The target is ferredoxin from Pseudomonadota.

Target sequence: MIELIYHDLCSGCGKCVEVCPTNALQLDAQAKPRIGDQQACQTCFMCELYCTSDALYVDPDCEQARHPDPDVVRNAGLLGQYRRDSGWDEWATDPTHSNQHWRMDGIFALARGLAETPSTPTDIQ

Starting binder sequence: GHHLKSENALPALRFKLRELRSPAKRGRKKTAKEILRNMRKLLKTLKKSEYEEEGKAILREGIEIIAEAFGDKKPPEEYKDVLDN

Predicted complex (target, then binder):
Amino acid sequence: MIELIYHDLCSGCGKCVEVCPTNALQLDAQAKPRIGDQQACQTCFMCELYCTSDALYVDPDCEQARHPDPDVVRNAGLLGQYRRDSGWDEWATDPTHSNQHWRMDGIFALARGLAETPSTPTDIQ
Amino acid sequence: GHHLKSENALPALRFKLRELRSPAKRGRKKTAKEILRNMRKLLKTLKKSEYEEEGKAILREGIEIIAEAFGDKKPPEEYKDVLDN
């Protein structure tokens, strides 16, 4: 579900609210995005994909709020990584090479505080 | 939730199907099933819209990918309910 909005990074373009399939994201009285109903989030990541300011973080858990530490997510360079590894926009021309969503498992584990810096080979090949 | 955004749910559902192929191919069963669960949730926003039948076809393809990758022969009952009505 949608977990974080970084208001200092947000341009206020409202694109994330426009593309959201529900009312999980809403505009406030100043036309800025807010998490209006987290439980309505469909965990589709469309808001991240359309956020060119890399101001949003979504966790793939669609049932439970994860409450990731905002400073951990920012300082680990996790913002915008889903958009890049999805091959969004200019990367869509080669979906075989641009579609690397399986790499996000380590990123989500790191944001949840469940994994250390990867130094072990992947044993699930 | 509101039906005013049904046109946003169909592109999101198509993207989830594309996303599903990578972890299914890589043997990431928990991740692949999590994506399929998200697809089921998205399909509910398409119910009684002009996009419902296309949404169902996309979810059926996701179920087939999981079954092929992990040997699951039947969809869970929760998926049958969304697809039948």

All the structures and effects described here are computed predictions, and real binding may differ.

## Mutant 1

Is F15R predicted to bind the target more weakly than the starting design, or more strongly? Far more weakly, most likely. On the binder's first helix, F15 rests against the target's L49, Y82, S86, W88 and H101. With arginine, no reliable complex emerges, probably because this largely nonpolar patch accommodates a charge poorly.

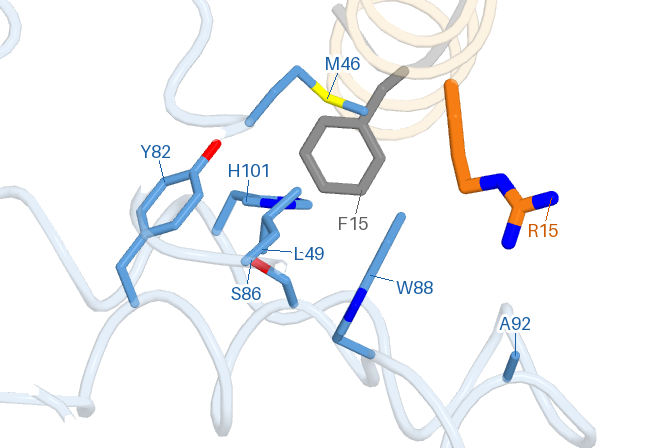
F15R overlaid on the earlier pose near L49, Y82 and W88, with the old side chain gray, the new one orange and target residues blue. The close-ups each come from a single predicted structure, whose polar contacts are dashed; some don't hold up in repeat predictions, and the text doesn't count them.

## Mutant 2

Does F15I/R18S/T45E gain or lose predicted affinity? It loses a great deal, and its placement becomes uncertain. The binder gives up the F15 ring and the arginine that hydrogen-bonds to the target's S86 backbone, while adding a charge beside target Q42. Any of these could contribute.

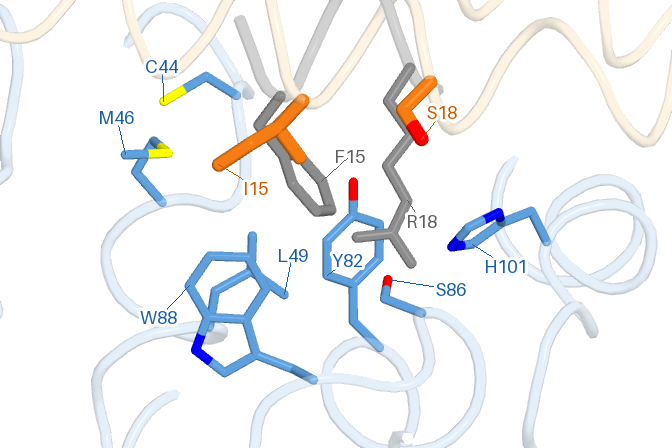
F15I and R18S with target L49, Y82, S86 and W88.

## Mutant 3

Briefly, what is A9N expected to do to binding? Impair it. Asparagine presses against the target's P21, which alanine only grazes, and new polar contacts appear along the binder's second helix. However, neighboring N8 loses its hydrogen bonds to the target's E18 and C20 backbone, which may outweigh those gains.

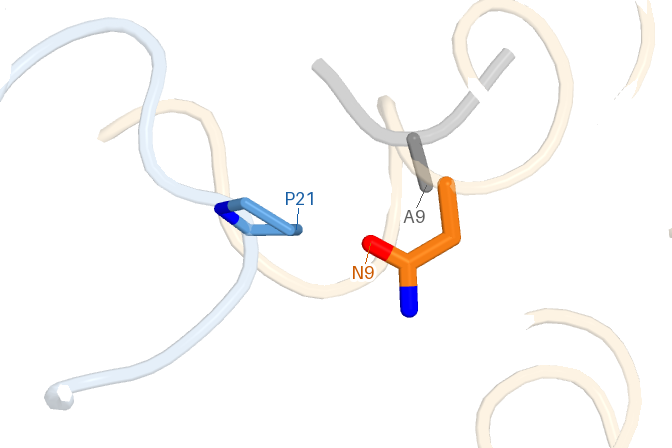
A9N beside target P21.

## Mutant 4

Would K5A/R26A/L42R be expected to bind more weakly or more strongly? Much more weakly, with no dependable binding position. The alanines remove side chains that touch the target's P21 and W102. Arginine brings a charge to where binder L42 nestles against target P21, Q42 and C44, a plausible but untested cause.

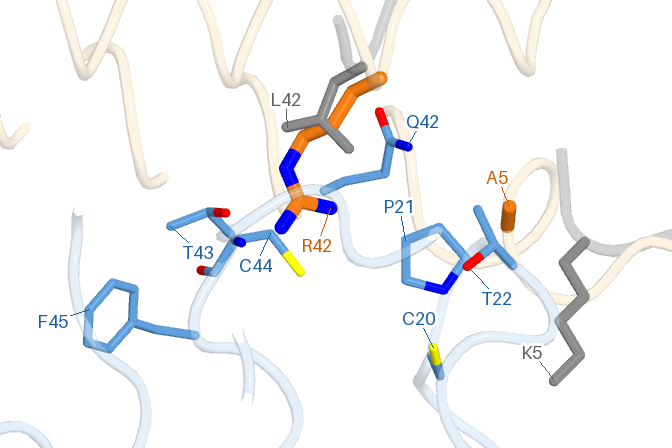
L42R and K5A overlaid on the earlier pose near target P21, Q42 and C44.

## Mutant 5

Does predicted affinity rise or fall with A12V/E19P/L42M? It falls sharply, leaving no convincing complex. Binder E19 hydrogen-bonds to the target's Y82; proline cannot, and it also tends to kink helices. Valine might additionally crowd the spot where binder A12 meets target C44 and M46.

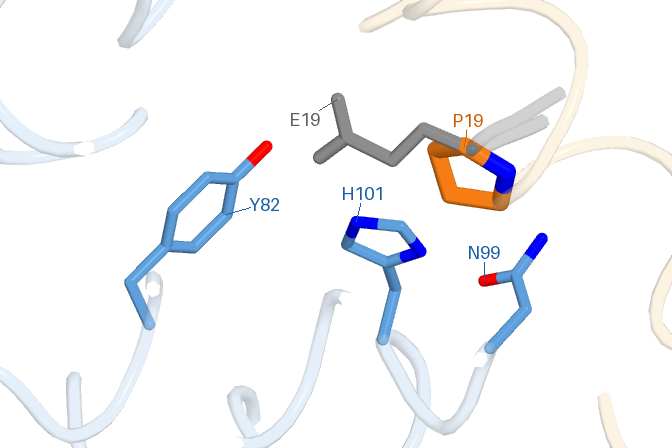
E19P overlaid on the earlier pose near target Y82 and H101.

## Mutant 6

What is the predicted effect of H2K on binding? It impairs it severely, and the binder has no clear placement. H2, in the binder's opening loop, touches only the target's N23. That modest contact does not explain so large an effect.

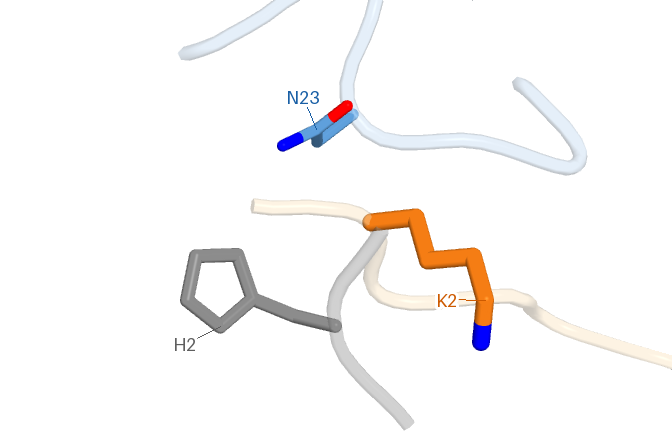
H2K beside target N23.

## Mutant 7

Is F15L likely to bind more weakly or more strongly? More weakly, in the prediction. Leucine keeps the contact with target L49 but loses Y82, S86, W88 and H101, and binder T31 drops its hydrogen bond to target D105. Being hydrophobic seems insufficient here without the breadth of a ring.

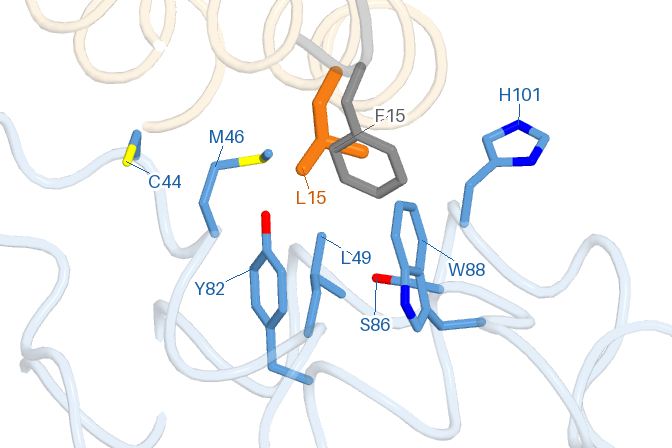
F15L among target L49, Y82, W88 and H101.

## Mutant 8

Does N8M/E19Y/S22V gain or lose modelled affinity? It loses heavily and cannot be placed with confidence. All three original residues form hydrogen bonds with the target: N8 to the E18 and C20 backbone, E19 to Y82, and S22 to the W102 backbone. Less polar replacements may leave those partners unsatisfied.

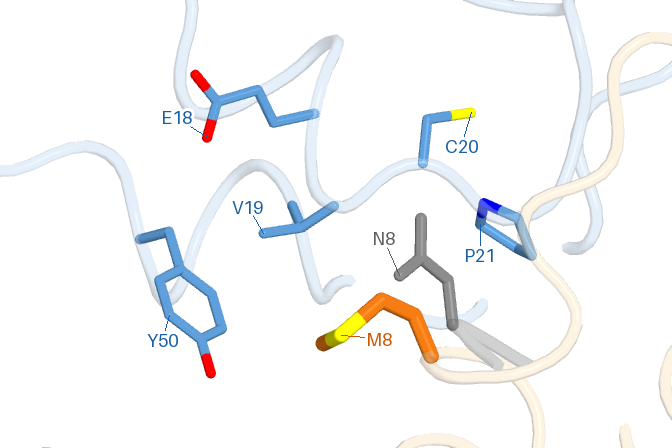
N8M overlaid on the earlier pose near target E18, V19 and C20.

## Mutant 9

How should F15L/E19I/R37K affect predicted binding? It weakens it greatly, with no trustworthy complex. F15L alone costs less, so the other changes probably add harm. Isoleucine cannot hydrogen-bond to target Y82, while lysine keeps the charge of binder R37 but may not reproduce its salt bridge to target E63.

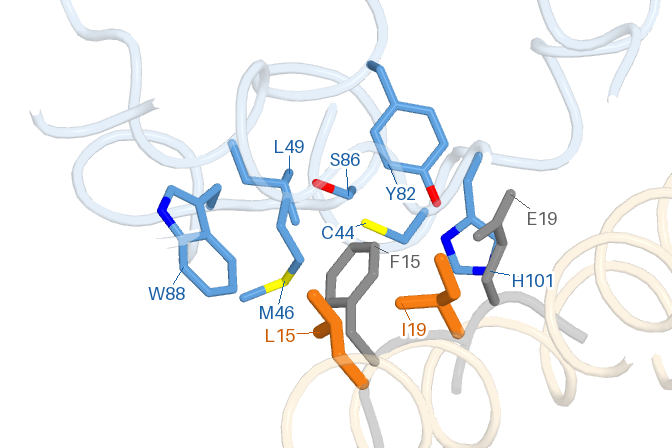
F15L and E19I near target L49, Y82 and H101.

## Mutant 10

Would N38I bind more weakly or more strongly than the starting design? More strongly, the prediction suggests. On the binder's second helix, isoleucine touches the same target residues as asparagine, T43 and C62, but its nonpolar surface probably suits them better. Binder K16 also gains hydrogen bonds to target Y82 and the C44 backbone. N38I is carried forward as the best design so far.

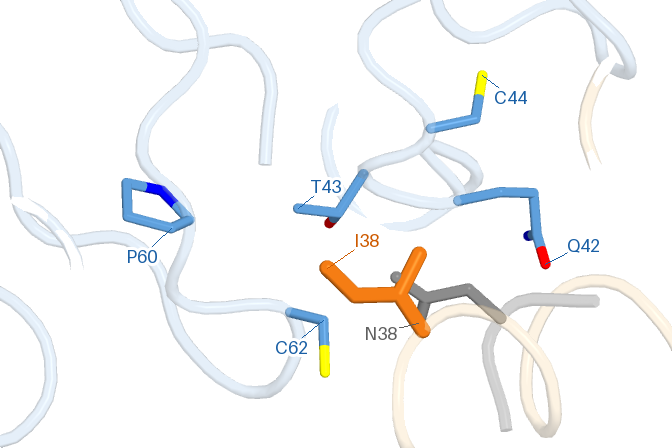
N38I beside target T43 and C62.

## Mutant 11

Does adding F15Y/E19I/K30E raise or lower expected affinity? It lowers it steeply, and the binding position is unresolved. Tyrosine adds a hydroxyl near the target's M46, L49 and W88, and isoleucine removes the hydrogen bond to target Y82. Any benefit from placing glutamate near target R112 is hidden by the combination.

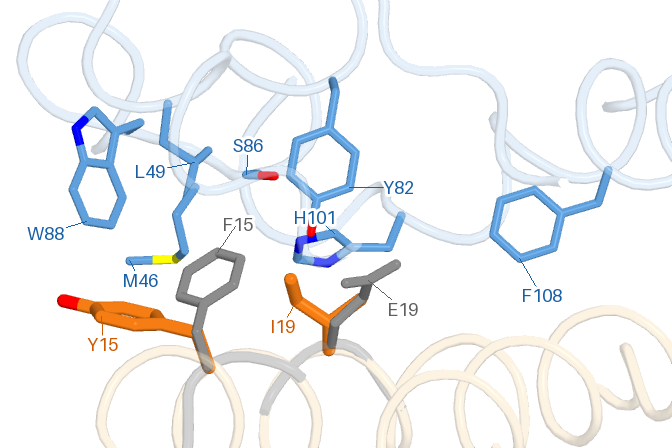
F15Y and E19I overlaid on the earlier pose near target M46, Y82 and W88.

## Mutant 12

In short, what does K5M/P23L/R26H do to predicted binding? It improves it over the best design so far. Binder P23 has no consistent partner, whereas leucine reaches the target's W102, M104 and D105 and may also favor the helix. Histidine retains the contact with target W102, and methionine stays against target P21 despite losing hydrogen bonds. Binder I38 now reaches target F108 too. No change can be credited individually, and all three join N38I in the best design so far.

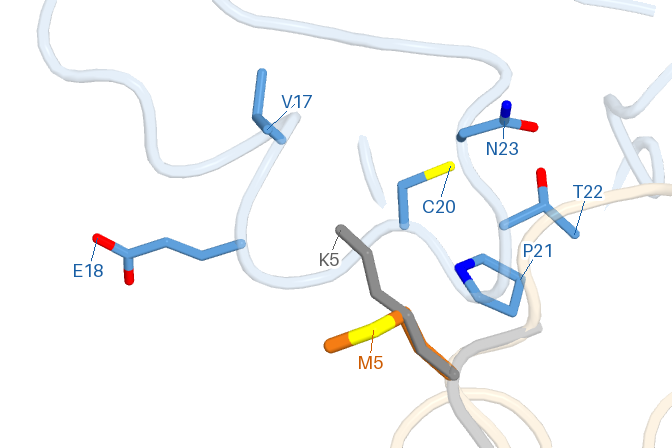
K5M near target V17, C20 and P21.

## Mutant 13

Is N8D/E19Q/L23Y expected to bind more weakly or more strongly than the best design so far? Far more weakly, without a credible complex. Unlike asparagine, aspartate cannot donate hydrogen bonds to the target's backbone around E18 and C20. Glutamine removes the charge facing target Y82, and tyrosine may be too bulky beside target W102 and M104.

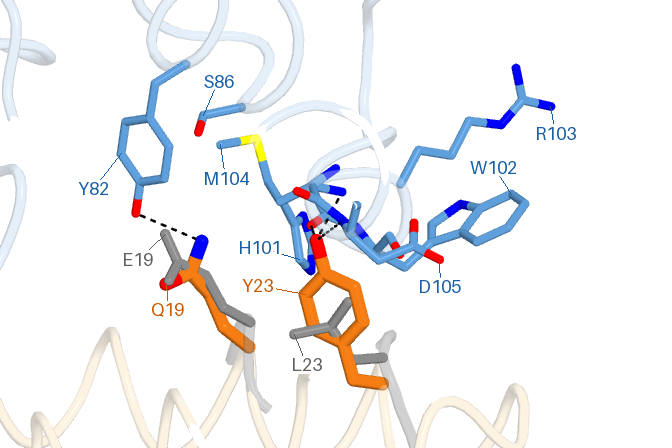
L23Y and E19Q near target Y82, W102 and M104.

## Mutant 14

Does R18Q/E34K/I38L gain or lose computed affinity? It loses much of it. Glutamine still touches target H101, but lysine turns a salt bridge with target R112 into a meeting of like charges. Leucine keeps target C62 while losing T43 and F108. Repulsion and poorer packing probably both matter.

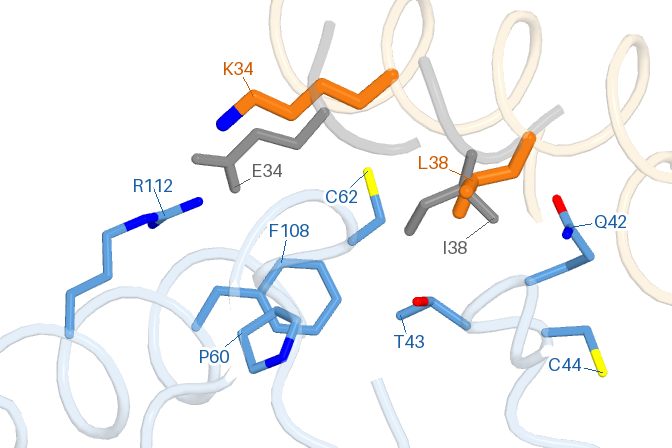
I38L and E34K near target T43, C62, F108 and R112.

## Mutant 15

What is E19L predicted to do to binding? Impair it badly, leaving the placement in doubt. Binder E19 lies against the target's Y82, H101 and M104. Leucine offers similar bulk but no hydrogen bond to Y82, suggesting that packing alone is not enough.

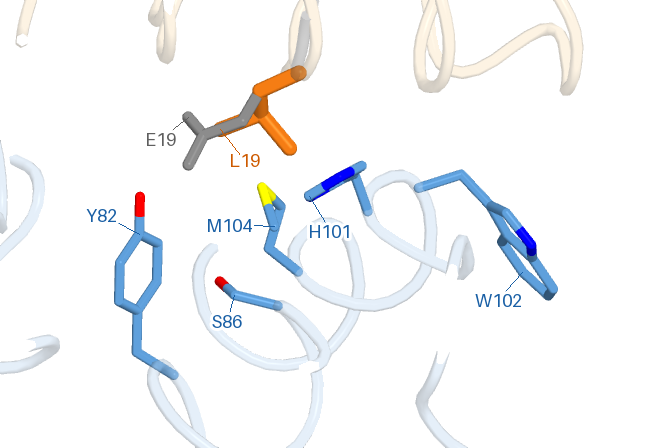
E19L overlaid on the earlier pose near target Y82, H101 and M104.

## Mutant 16

Would E19K be predicted to bind more weakly or more strongly? Much more weakly, again with no reliable complex. Lysine reverses the charge and cannot accept a hydrogen bond from target Y82. Together with the other replacements here, this points to a preference for glutamate's carboxylate.

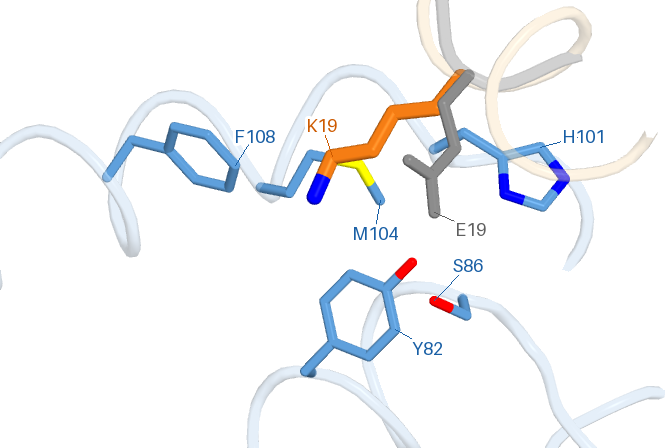
E19K overlaid on the earlier pose near target Y82, H101 and M104.

## Mutant 17

Does M5G/N8W/T31N gain or lose predicted affinity? It loses substantially. Tryptophan reaches the target's M46 and Y50 but gives up the hydrogen bond to its C20 backbone. Glycine only brushes target P21, and asparagine loses threonine's hydrogen bond to target D105. New polar contacts from binder R18 and R37 apparently cannot compensate.

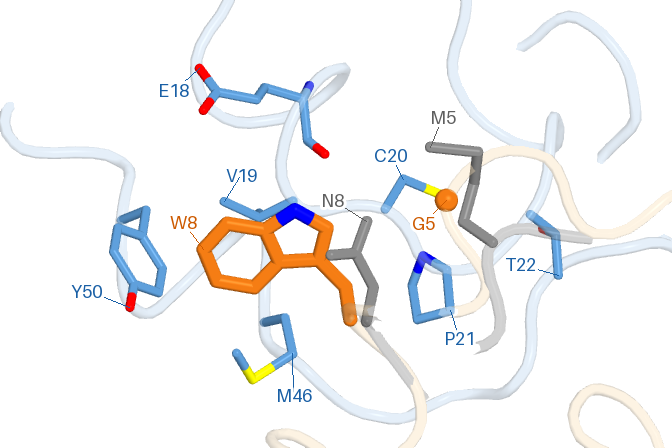
N8W and M5G near target E18, C20, P21 and Y50.

## What the target wants

The best design overall is mutant 12, carrying K5M/P23L/R26H/N38I. It has a confidently modelled interface and is predicted to bind far better than the starting design.

Final binder sequence: GHHLMSENALPALRFKLRELRSLAKHGRKKTAKEILRIMRKLLKTLKKSEYEEEGKAILREGIEIIAEAFGDKKPPEEYKDVLDN

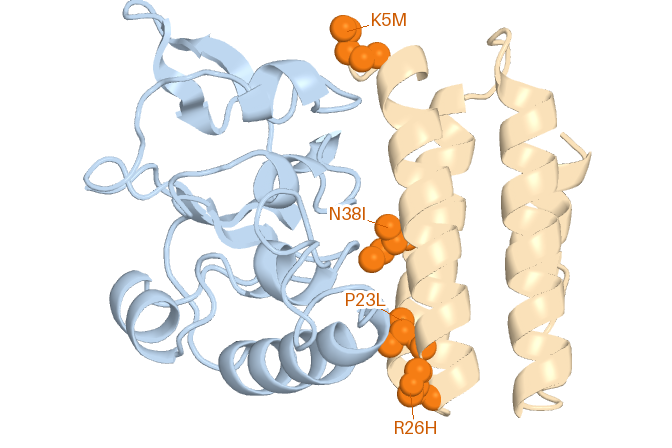
The final complex, with the target pale blue, the binder pale orange and the changed side chains as orange spheres.

On the binder's first helix, the predictions favor phenylalanine at 15, spanning the target's M46, L49 and W88, and glutamate at 19, hydrogen-bonded to target Y82. On the second, they favor isoleucine at 38 against target T43, C62 and F108. Single changes support each of these choices.

Less direct evidence favors binder N8 for bonding to the target's backbone, L23 against target W102 and M104, T31 bonded to target D105, and E34 paired with target R112. Binder H2 and the small A9 also appear worth keeping.

The predictions argue against a charged or smaller side chain at binder position 15, replacing the carboxylate at 19, a positive charge at 34, and extra packing that comes at the expense of N8's hydrogen bonds.